How does a small protein grip a surface where greasy side chains lie among positive charges? This site on a thioesterase from Flavobacteriales poses that problem to a 63-residue helical minibinder, since its helices mix aromatic and aliphatic residues with arginines and lysines.

Target sequence: MMYRIRFIMVMLQSLLSKKRELSDDFTLRFWAVPLIDTDVNLLFTQTYSQYMGLARWNLLFNSEFRSAALKKGWVPVTTRETMSYKRSVKAFDRVVLTTRFVHWNERRFYLEHIFTVKGEVKAITYVEGLVKAPKGHLKPDEAFKAMGIDRQSPPLPTGLQGWIDLVYEVHPD

Starting binder: SNEDIIDLVRRYKDQGNEYMVLFVIVVVAVDVVKKDDDDDDDDDDDVEEKKELLREVLEIYLS

The two are predicted to dock like this:
């Protein structure tokens, strides 16, 4: 119930705001509400995921993705997520969540989420995703072409390749 | 077209993609509000058509 209400509010904000570019930095702000977002004092692990999900929806639907997705029946899918908790987020904190694309390759998109409170980094997440279309998974360059985006991927952030490779080294396909 | 939107919503619902259905509902609702604000009297049929679309996609979501 609470997440659906937040989702509707974020989607309304996105649709009523001036449209931005997919490659921009997107920011959402949340109050960490006691006993809803936190236990007695600390943000629930699942609440980080809820805030990030809302941020990704905001990025996608306040950008070129919106019209392409609605015309072509696209579904965004998260395939991997890593989370580094540097410092606790506490009840009543004003959480600033910044989201941006950092890289894509032939198969996947990579996004970065950074949680800050009063300018201090509290958590960092990298997310791997893809776009599912009715006919199957889209390669990133196919999705960008359909969105009218002609851009080269930024280089992969230093160290992220190790995370990307880890799953395939432990459980090779 | 409205039929294409209904088909899209049914596909998303059948896939279990609740938030895509909910997003389409929000898009249609915003379109209704915008047309109602900007319409001349000559375009009242378009507003009613969009309201009917909204009802139908809401029914799919709630079913």
């Amino acid at each position: 119930m609470m997440y659906r209400i937040r989702f509707i509010m974020v989607m309304l904000q996105s649709l009523l705001s001036k449209k931005r570019e997919l490659s921009d930095d997107f920011t959402l702000r949340f109050w960490a509400v006691p006993l809803i977002d936190t236990d007695v004092n600390l943000l629930f692990t699942q609440t980080y995921s809820q805030y990030m999900g809302l941020a990704r929806w905001n990025l996608l639907f306040n950008s070129e993705f919106r019209s392409a997705a609605l015309k072509k029946g696209w579904v965004p899918v998260t395939t991997r997520e890593t989370m580094s908790y540097k410092r606790s987020v506490k009840a009543f904190d004003r959480v600033v969540l910044t989201t941006r694309f950092v890289h894509w390759n032939e198969r996947r998109f990579y996004l970065e989420h950074i949680f800050t409170v009063k300018g201090e980094v509290k958590a960092i997440t990298y997310v791997e995703g893809l776009v599912k279309a009715p006919k199957g998974h889209l390669k990133p360059d196919e999705a960008f072409k359909a969105m009218g985006i002609d851009r080269q991927s930024p280089p992969l952030p230093t160290g992220l390749q190790g995370w990307i490779d880890l799953v395939y080294e432990v459980h090779p396909d | 077209s409205n039929e294409d939107i209904i088909d899209l919503v049914r596909r998303y619902k059948d896939q279990g993609n609740e938030y895509m259905v909910l997003f389409v509902i929000v898009v249609v609702a915003v379109d209704v509000v915008k047309k109602d604000d900007d319409d001349d009297d000559d375009d009242d049929d378009d507003v009613e058509e969009k309201k009917e679309l909204l009802r139908e996609v809401l029914e799919i979501y709630l079913s």

Every structure here, and every verdict on whether a change strengthens, weakens or preserves binding, is computed rather than measured. Each round makes changes to the parent sequence, the best binder so far.

## Round 1

Binder Asn17 touches target Val75, binder Leu22 rests on target Phe7 and Ile8, and binder Tyr61 grazes target Arg4. Would you expect N17E/L22A/Y61A to help this binder engage the target?

No, it should hinder engagement, so the parent stays. The new glutamate pairs with target Lys132, but the binder's Ala22 loses target Ile8, and its Phe23 loses target Met11 and Leu15. Lost packing probably outweighs the new salt bridge.

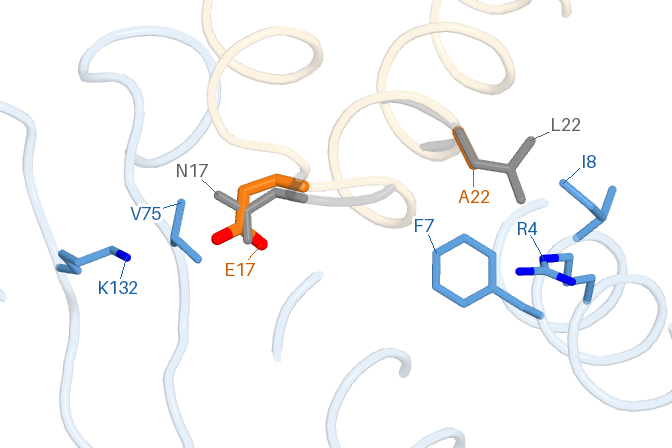
L22A and N17E near target Phe7, Ile8 and Lys132, with old side chains gray, new ones orange and target residues blue. In every panel, a dashed line is a polar contact in that particular model; the text follows the consensus of the predictions, so the two can differ.

## Round 2

The binder's Leu8 touches target Leu70, its Glu18 pairs with target Arg4, and its Phe23 nestles among target Phe7, Met11, Leu15, Phe61, Arg66 and Leu70. Does L8F/E18D/F23D favour binding or disfavour it?

It strongly disfavours predicted binding and is dropped. No reliable complex emerges, plausibly because burying aspartate among hydrophobic groups is costly.

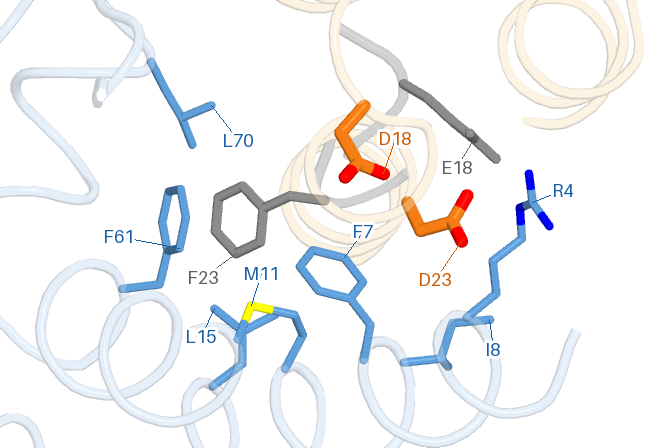
F23D and E18D, laid onto the parent's pose, near target Arg4, Met11 and Phe61.

## Round 3

The binder's Tyr19 meets target Tyr3, Arg4, Phe7 and Trp57, while its Leu22 and Val27 cover target Phe7, Ile8 and Leu15. Is complex formation favoured or disfavoured by Y19V/L22A/V27Q?

Heavily disfavoured, the calculation says, and we keep the parent. The binder's placement becomes uncertain, perhaps because too much nonpolar surface disappears at once.

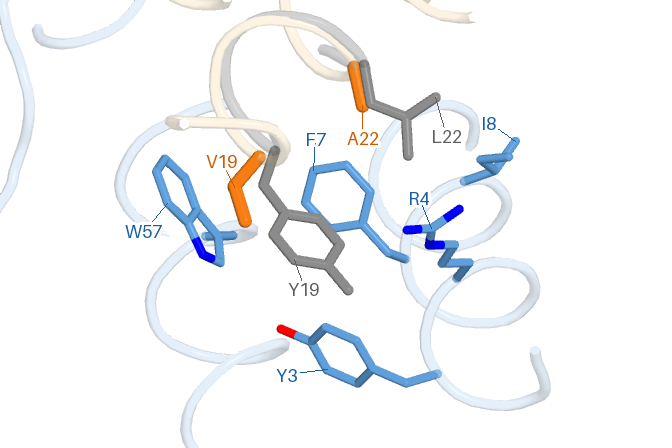
Y19V and L22A beside target Tyr3, Phe7, Ile8 and Trp57.

## Round 4

Recall that binder Glu18 pairs with target Arg4 and binder Tyr19 sits among aromatic rings; binder Lys34 has no lasting partner. Does E18K/Y19W/K34F improve binding?

No, predicted binding worsens, and the parent stands. Tryptophan keeps the tyrosine's neighbours and phenylalanine reaches target Leu16, but the new lysine faces target Arg4. Trading attraction for repulsion is the likely cost.

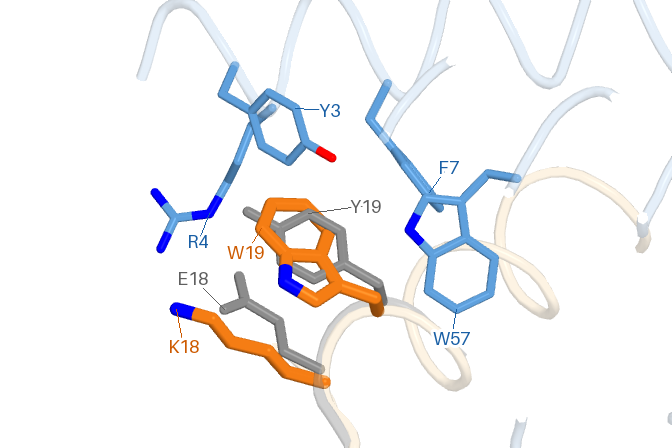
Y19W and E18K beside target Tyr3, Arg4, Phe7 and Trp57.

## Round 5

The binder's Phe23 spans the hydrophobic centre, its Val27 touches target Leu15, and its Lys34 is free. Would you expect F23K/V27S/K34D to help engagement?

No, it should hinder engagement severely, and we discard it. There is no dependable structure to inspect, but a charge at binder position 23 is again the suspect.

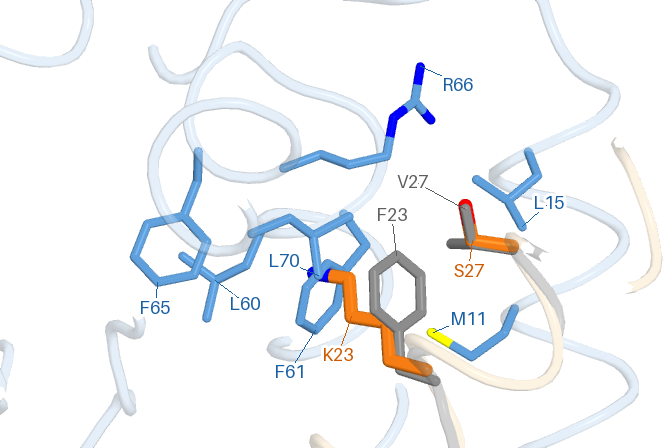
F23K and V27S, superimposed on the parent's pose, near target Leu15, Phe61 and Arg66.

## Round 6

Binder Tyr12 lies along target Gly73, Trp74 and Val75, hydrogen-bonding to the tryptophan's backbone. Binder Glu18 and Val27 meet target Arg4 and Leu15 respectively. Does Y12K/E18R/V27I favour binding or disfavour it?

It sharply disfavours modelled binding, so the parent remains. No convincing arrangement appears, possibly because a hydrogen bond and a salt bridge go together.

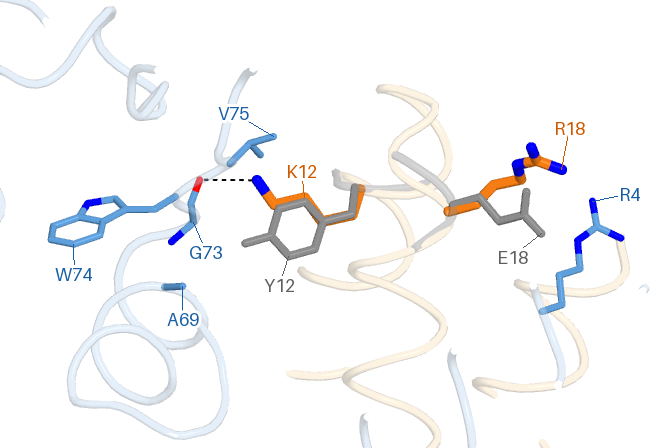
Y12K and E18R near target Arg4, Gly73, Trp74 and Val75.

## Round 7

Binder Tyr12 and Asn17 share target Val75, while binder Tyr19 occupies the aromatic cluster. Is complex formation favoured or disfavoured by Y12L/N17R/Y19F?

Disfavoured, by prediction, and the changes are left behind. Phenylalanine keeps its predecessor's contacts, but leucine loses the backbone hydrogen bond and only brushes target Val75, and arginine approaches target Lys132. Either of those could be responsible.

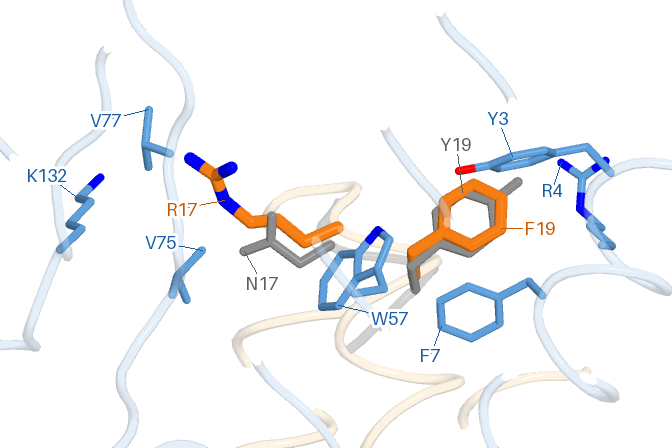
Y19F and N17R near target Phe7, Trp57, Val75 and Lys132.

## Round 8

The binder's Leu8 touches target Leu70, its Val26 meets target Ile8, Met11, Leu12 and Leu15, and its Val33 makes no consistent contact. Does L8F/V26F/V33I improve binding?

Yes, predicted binding improves, and this becomes the parent sequence. Binder Phe8 reaches target Lys72, Gly73 and Pro134; binder Phe26 trades target Leu15 for Phe61; and binder Ile33 picks up that leucine. Binder Tyr12 moves its hydrogen bond to the backbone of target Gly73. Broader hydrophobic coverage may explain the gain, though no change is isolated.

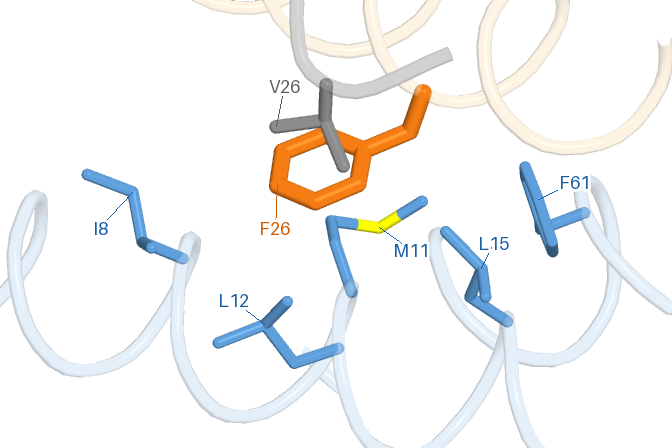
V26F among target Ile8, Met11, Leu12, Leu15 and Phe61.

## Round 9

Now binder Ile5 touches target Leu70, binder Met20 meets target Trp57 and Val75, and binder Phe23 contacts target Met11, Trp57, Leu60, Phe61 and Phe65. Would you expect I5M/M20W/F23W to help engagement?

No, it should hinder engagement greatly, and it is rejected. The binder cannot be placed reliably; two tryptophans one turn apart may overfill the space.

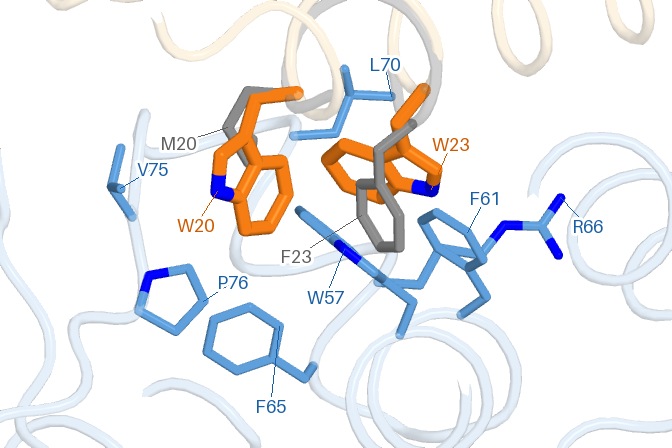
F23W and M20W near target Trp57, Phe61, Phe65 and Val75.

## Round 10

Binder Tyr12 bonds to target Gly73, while binder Val27 and Val30 together cover target Leu15, Phe61, Arg66 and Leu70. Does Y12H/V27M/V30I favour binding or disfavour it?

It disfavours computed binding, and the parent holds. Methionine and isoleucine find no new partners, histidine loses the hydrogen bond, and binder Phe8 slips off target Lys72 and Pro134. The first helix's grip probably loosens.

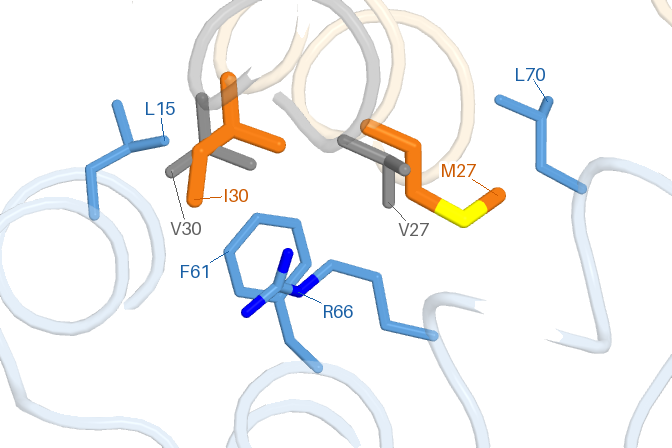
V27M and V30I against target Leu15, Phe61, Arg66 and Leu70.

## Round 11

The binder's Phe8 rests on target Lys72, Gly73 and Pro134, its Glu18 on target Arg4, and its Val30 on target Leu15, Phe61 and Arg66. Is complex formation favoured or disfavoured by F8M/E18R/V30L?

Disfavoured in the prediction, so nothing carries forward. Leucine keeps the valine's partners, methionine settles on target Leu70 and Gly73, and arginine finds no stable contact. The missing salt bridge likely contributes.

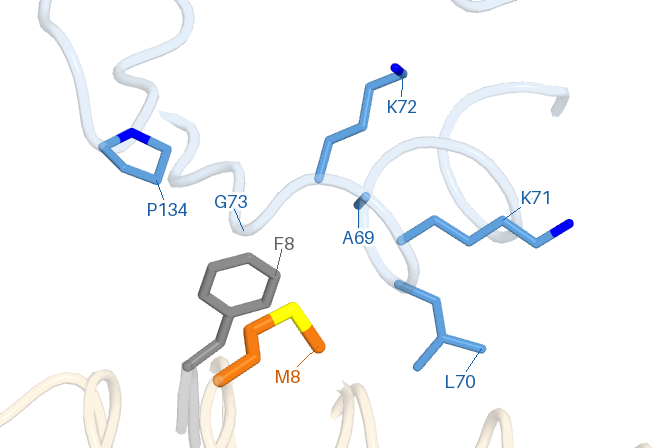
F8M near target Leu70, Lys72, Gly73 and Pro134.

## Round 12

Take binder Phe8 and Val30 in those same surroundings, and binder Tyr19 on target Tyr3, Arg4, Phe7 and Trp57. Does F8L/Y19I/V30K improve binding?

No, it is predicted to be roughly neutral, and the parent is retained. Leucine keeps only target Gly73, while isoleucine still touches all three rings. Lysine hydrogen-bonds to the backbone of target Leu15 and Ser17, although close to positive target Arg66. Gains and losses seem to cancel.

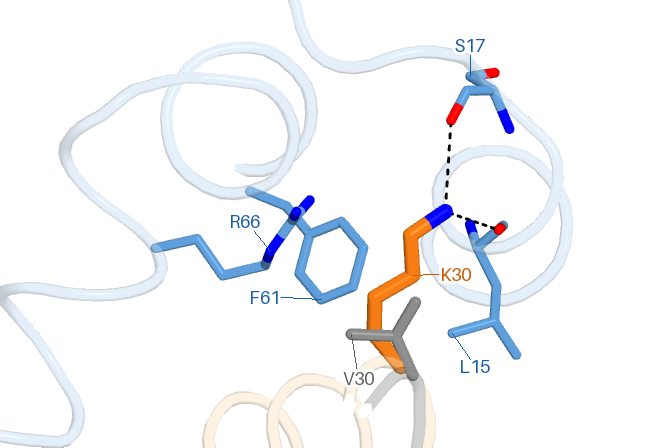
V30K beside target Leu15, Ser17, Phe61 and Arg66.

## Round 13

Binder Phe26 covers target Ile8, Met11, Leu12 and Phe61, while binder Phe8 reaches target Pro134 and binder Glu18 holds its salt bridge. Would you expect F8Y/E18R/F26I to help engagement?

No, it should hinder engagement, and we set it aside. Tyrosine preserves the old ring's contacts, but isoleucine loses target Leu12 and arginine confronts target Arg4. Repulsion and thinner packing are both plausible causes.

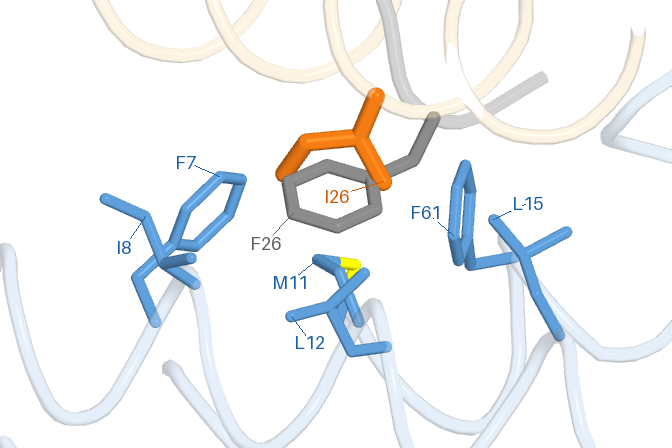
F26I among target Ile8, Met11, Leu12 and Phe61.

## Round 14

Binder Val24 just brushes target Leu70, with binder Phe8 and Glu18 placed as before. Does F8V/E18R/V24K favour binding or disfavour it?

It greatly disfavours predicted binding, leaving the parent in place. Without a trustworthy complex, we can only suspect that added positive charge suits this basic site poorly, especially as a ring is removed.

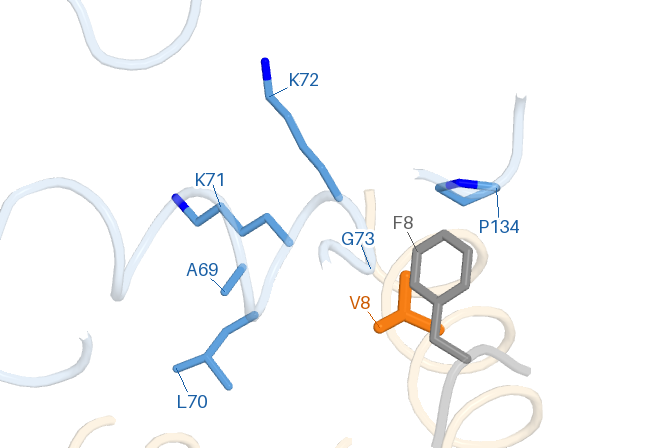
F8V near target Lys72, Gly73 and Pro134.

## Round 15

Binder Val27 and Val30 both lean on target Phe61 and Arg66, also touching target Leu70 and Leu15 respectively; binder Asp14 has no regular partner. Is complex formation favoured or disfavoured by D14A/V27G/V30A?

Favoured, according to the prediction, and all three changes enter the parent sequence. Binder Gly27 and Ala30 merely skim the target, and binder Ala14 stays clear. Yet binder Phe23 gains target Arg66 and Leu70, and binder Val24 settles onto that leucine. Smaller side chains may let the helix sit closer, though the removed charge could also matter.

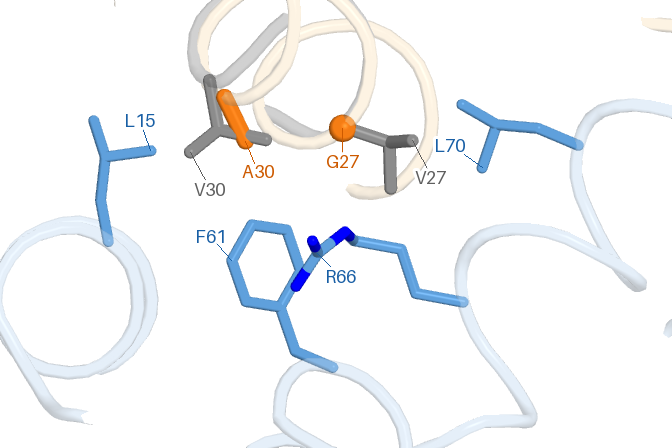
V27G and V30A facing target Leu15, Phe61, Arg66 and Leu70.

## Round 16

Binder Phe23 now contacts target Trp57, Leu60, Phe61, Phe65, Arg66 and Leu70. Binder Ile5 shares that last leucine, and binder Tyr19 meets target Tyr3, Phe7 and Trp57. Does I5V/Y19H/F23L improve binding?

No, expected binding is far worse, and the parent stays. Histidine adds a hydrogen bond to target Tyr3, but valine scarcely reaches target Leu70, and the new leucine keeps only target Trp57 and Phe61. An underfilled central pocket is the likeliest explanation.

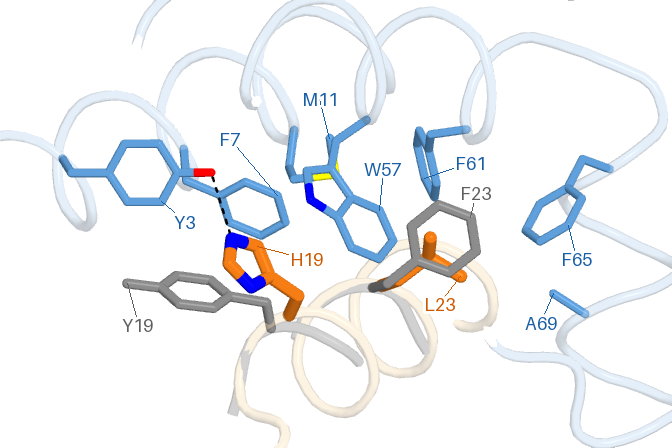
F23L and Y19H near target Tyr3, Trp57, Phe61 and Phe65.

## Round 17

The binder's Tyr12 bonds to target Gly73, its Phe26 covers target Met11, Leu12 and Phe61, and its Asp36 touches target Lys19 and pairs with target Arg66. Would you expect Y12L/F26K/D36E to help engagement?

No, it should hinder engagement badly, and it is dropped. Leucine loses the hydrogen bond, glutamate fails to keep the salt bridge, and lysine lies against nonpolar target Met11 and Phe61. All three may contribute.

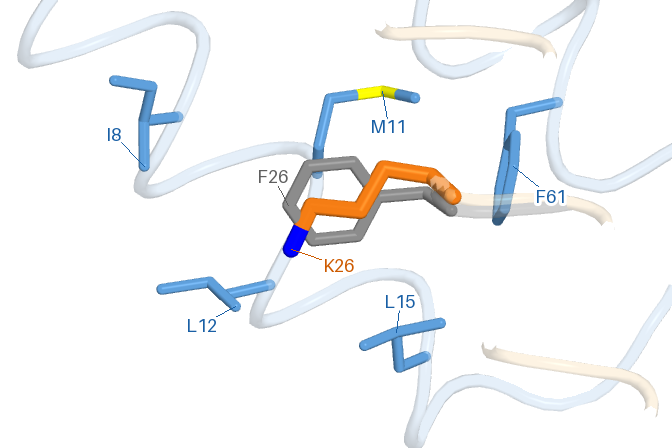
F26K among target Met11, Leu12 and Phe61.

## What does this target want?

The best design comes from round 15, carries L8F/D14A/V26F/V27G/V30A/V33I, and is predicted to bind far better than the start, with a confidently modelled interface.

Final binder: SNEDIIDFVRRYKAQGNEYMVLFVIFGVAADVIKKDDDDDDDDDDDVEEKKELLREVLEIYLS

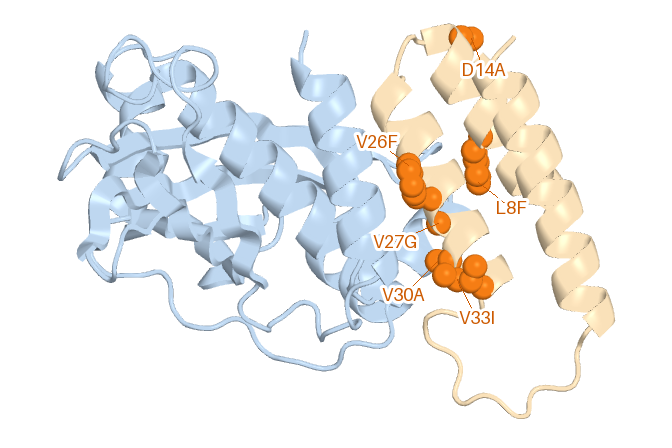
The final complex, with the target pale blue, the binder pale orange and side chains that differ from the start as orange spheres.

Because changes always come in groups, each positional preference is an inference. The predictions favour a hydrophobic second helix, with binder Phe23 in the pocket around target Phe61 and binder Phe26 against target Met11 and Leu12. Binder position 19 suits a sizeable, largely nonpolar side chain, positions 27 and 30 suit very small ones, and isoleucine at 33 reaches target Leu15.

Around that core, they favour binder Tyr12 for its backbone hydrogen bond, and binder Glu18 and Asp36 opposite target Arg4 and Arg66. Binder Phe8 extends the contact but appears more negotiable. They disfavour a charge or a different size at binder position 23, positive charge at 18, 24 or 26, alanine at 22, and loss of the tyrosine at 12.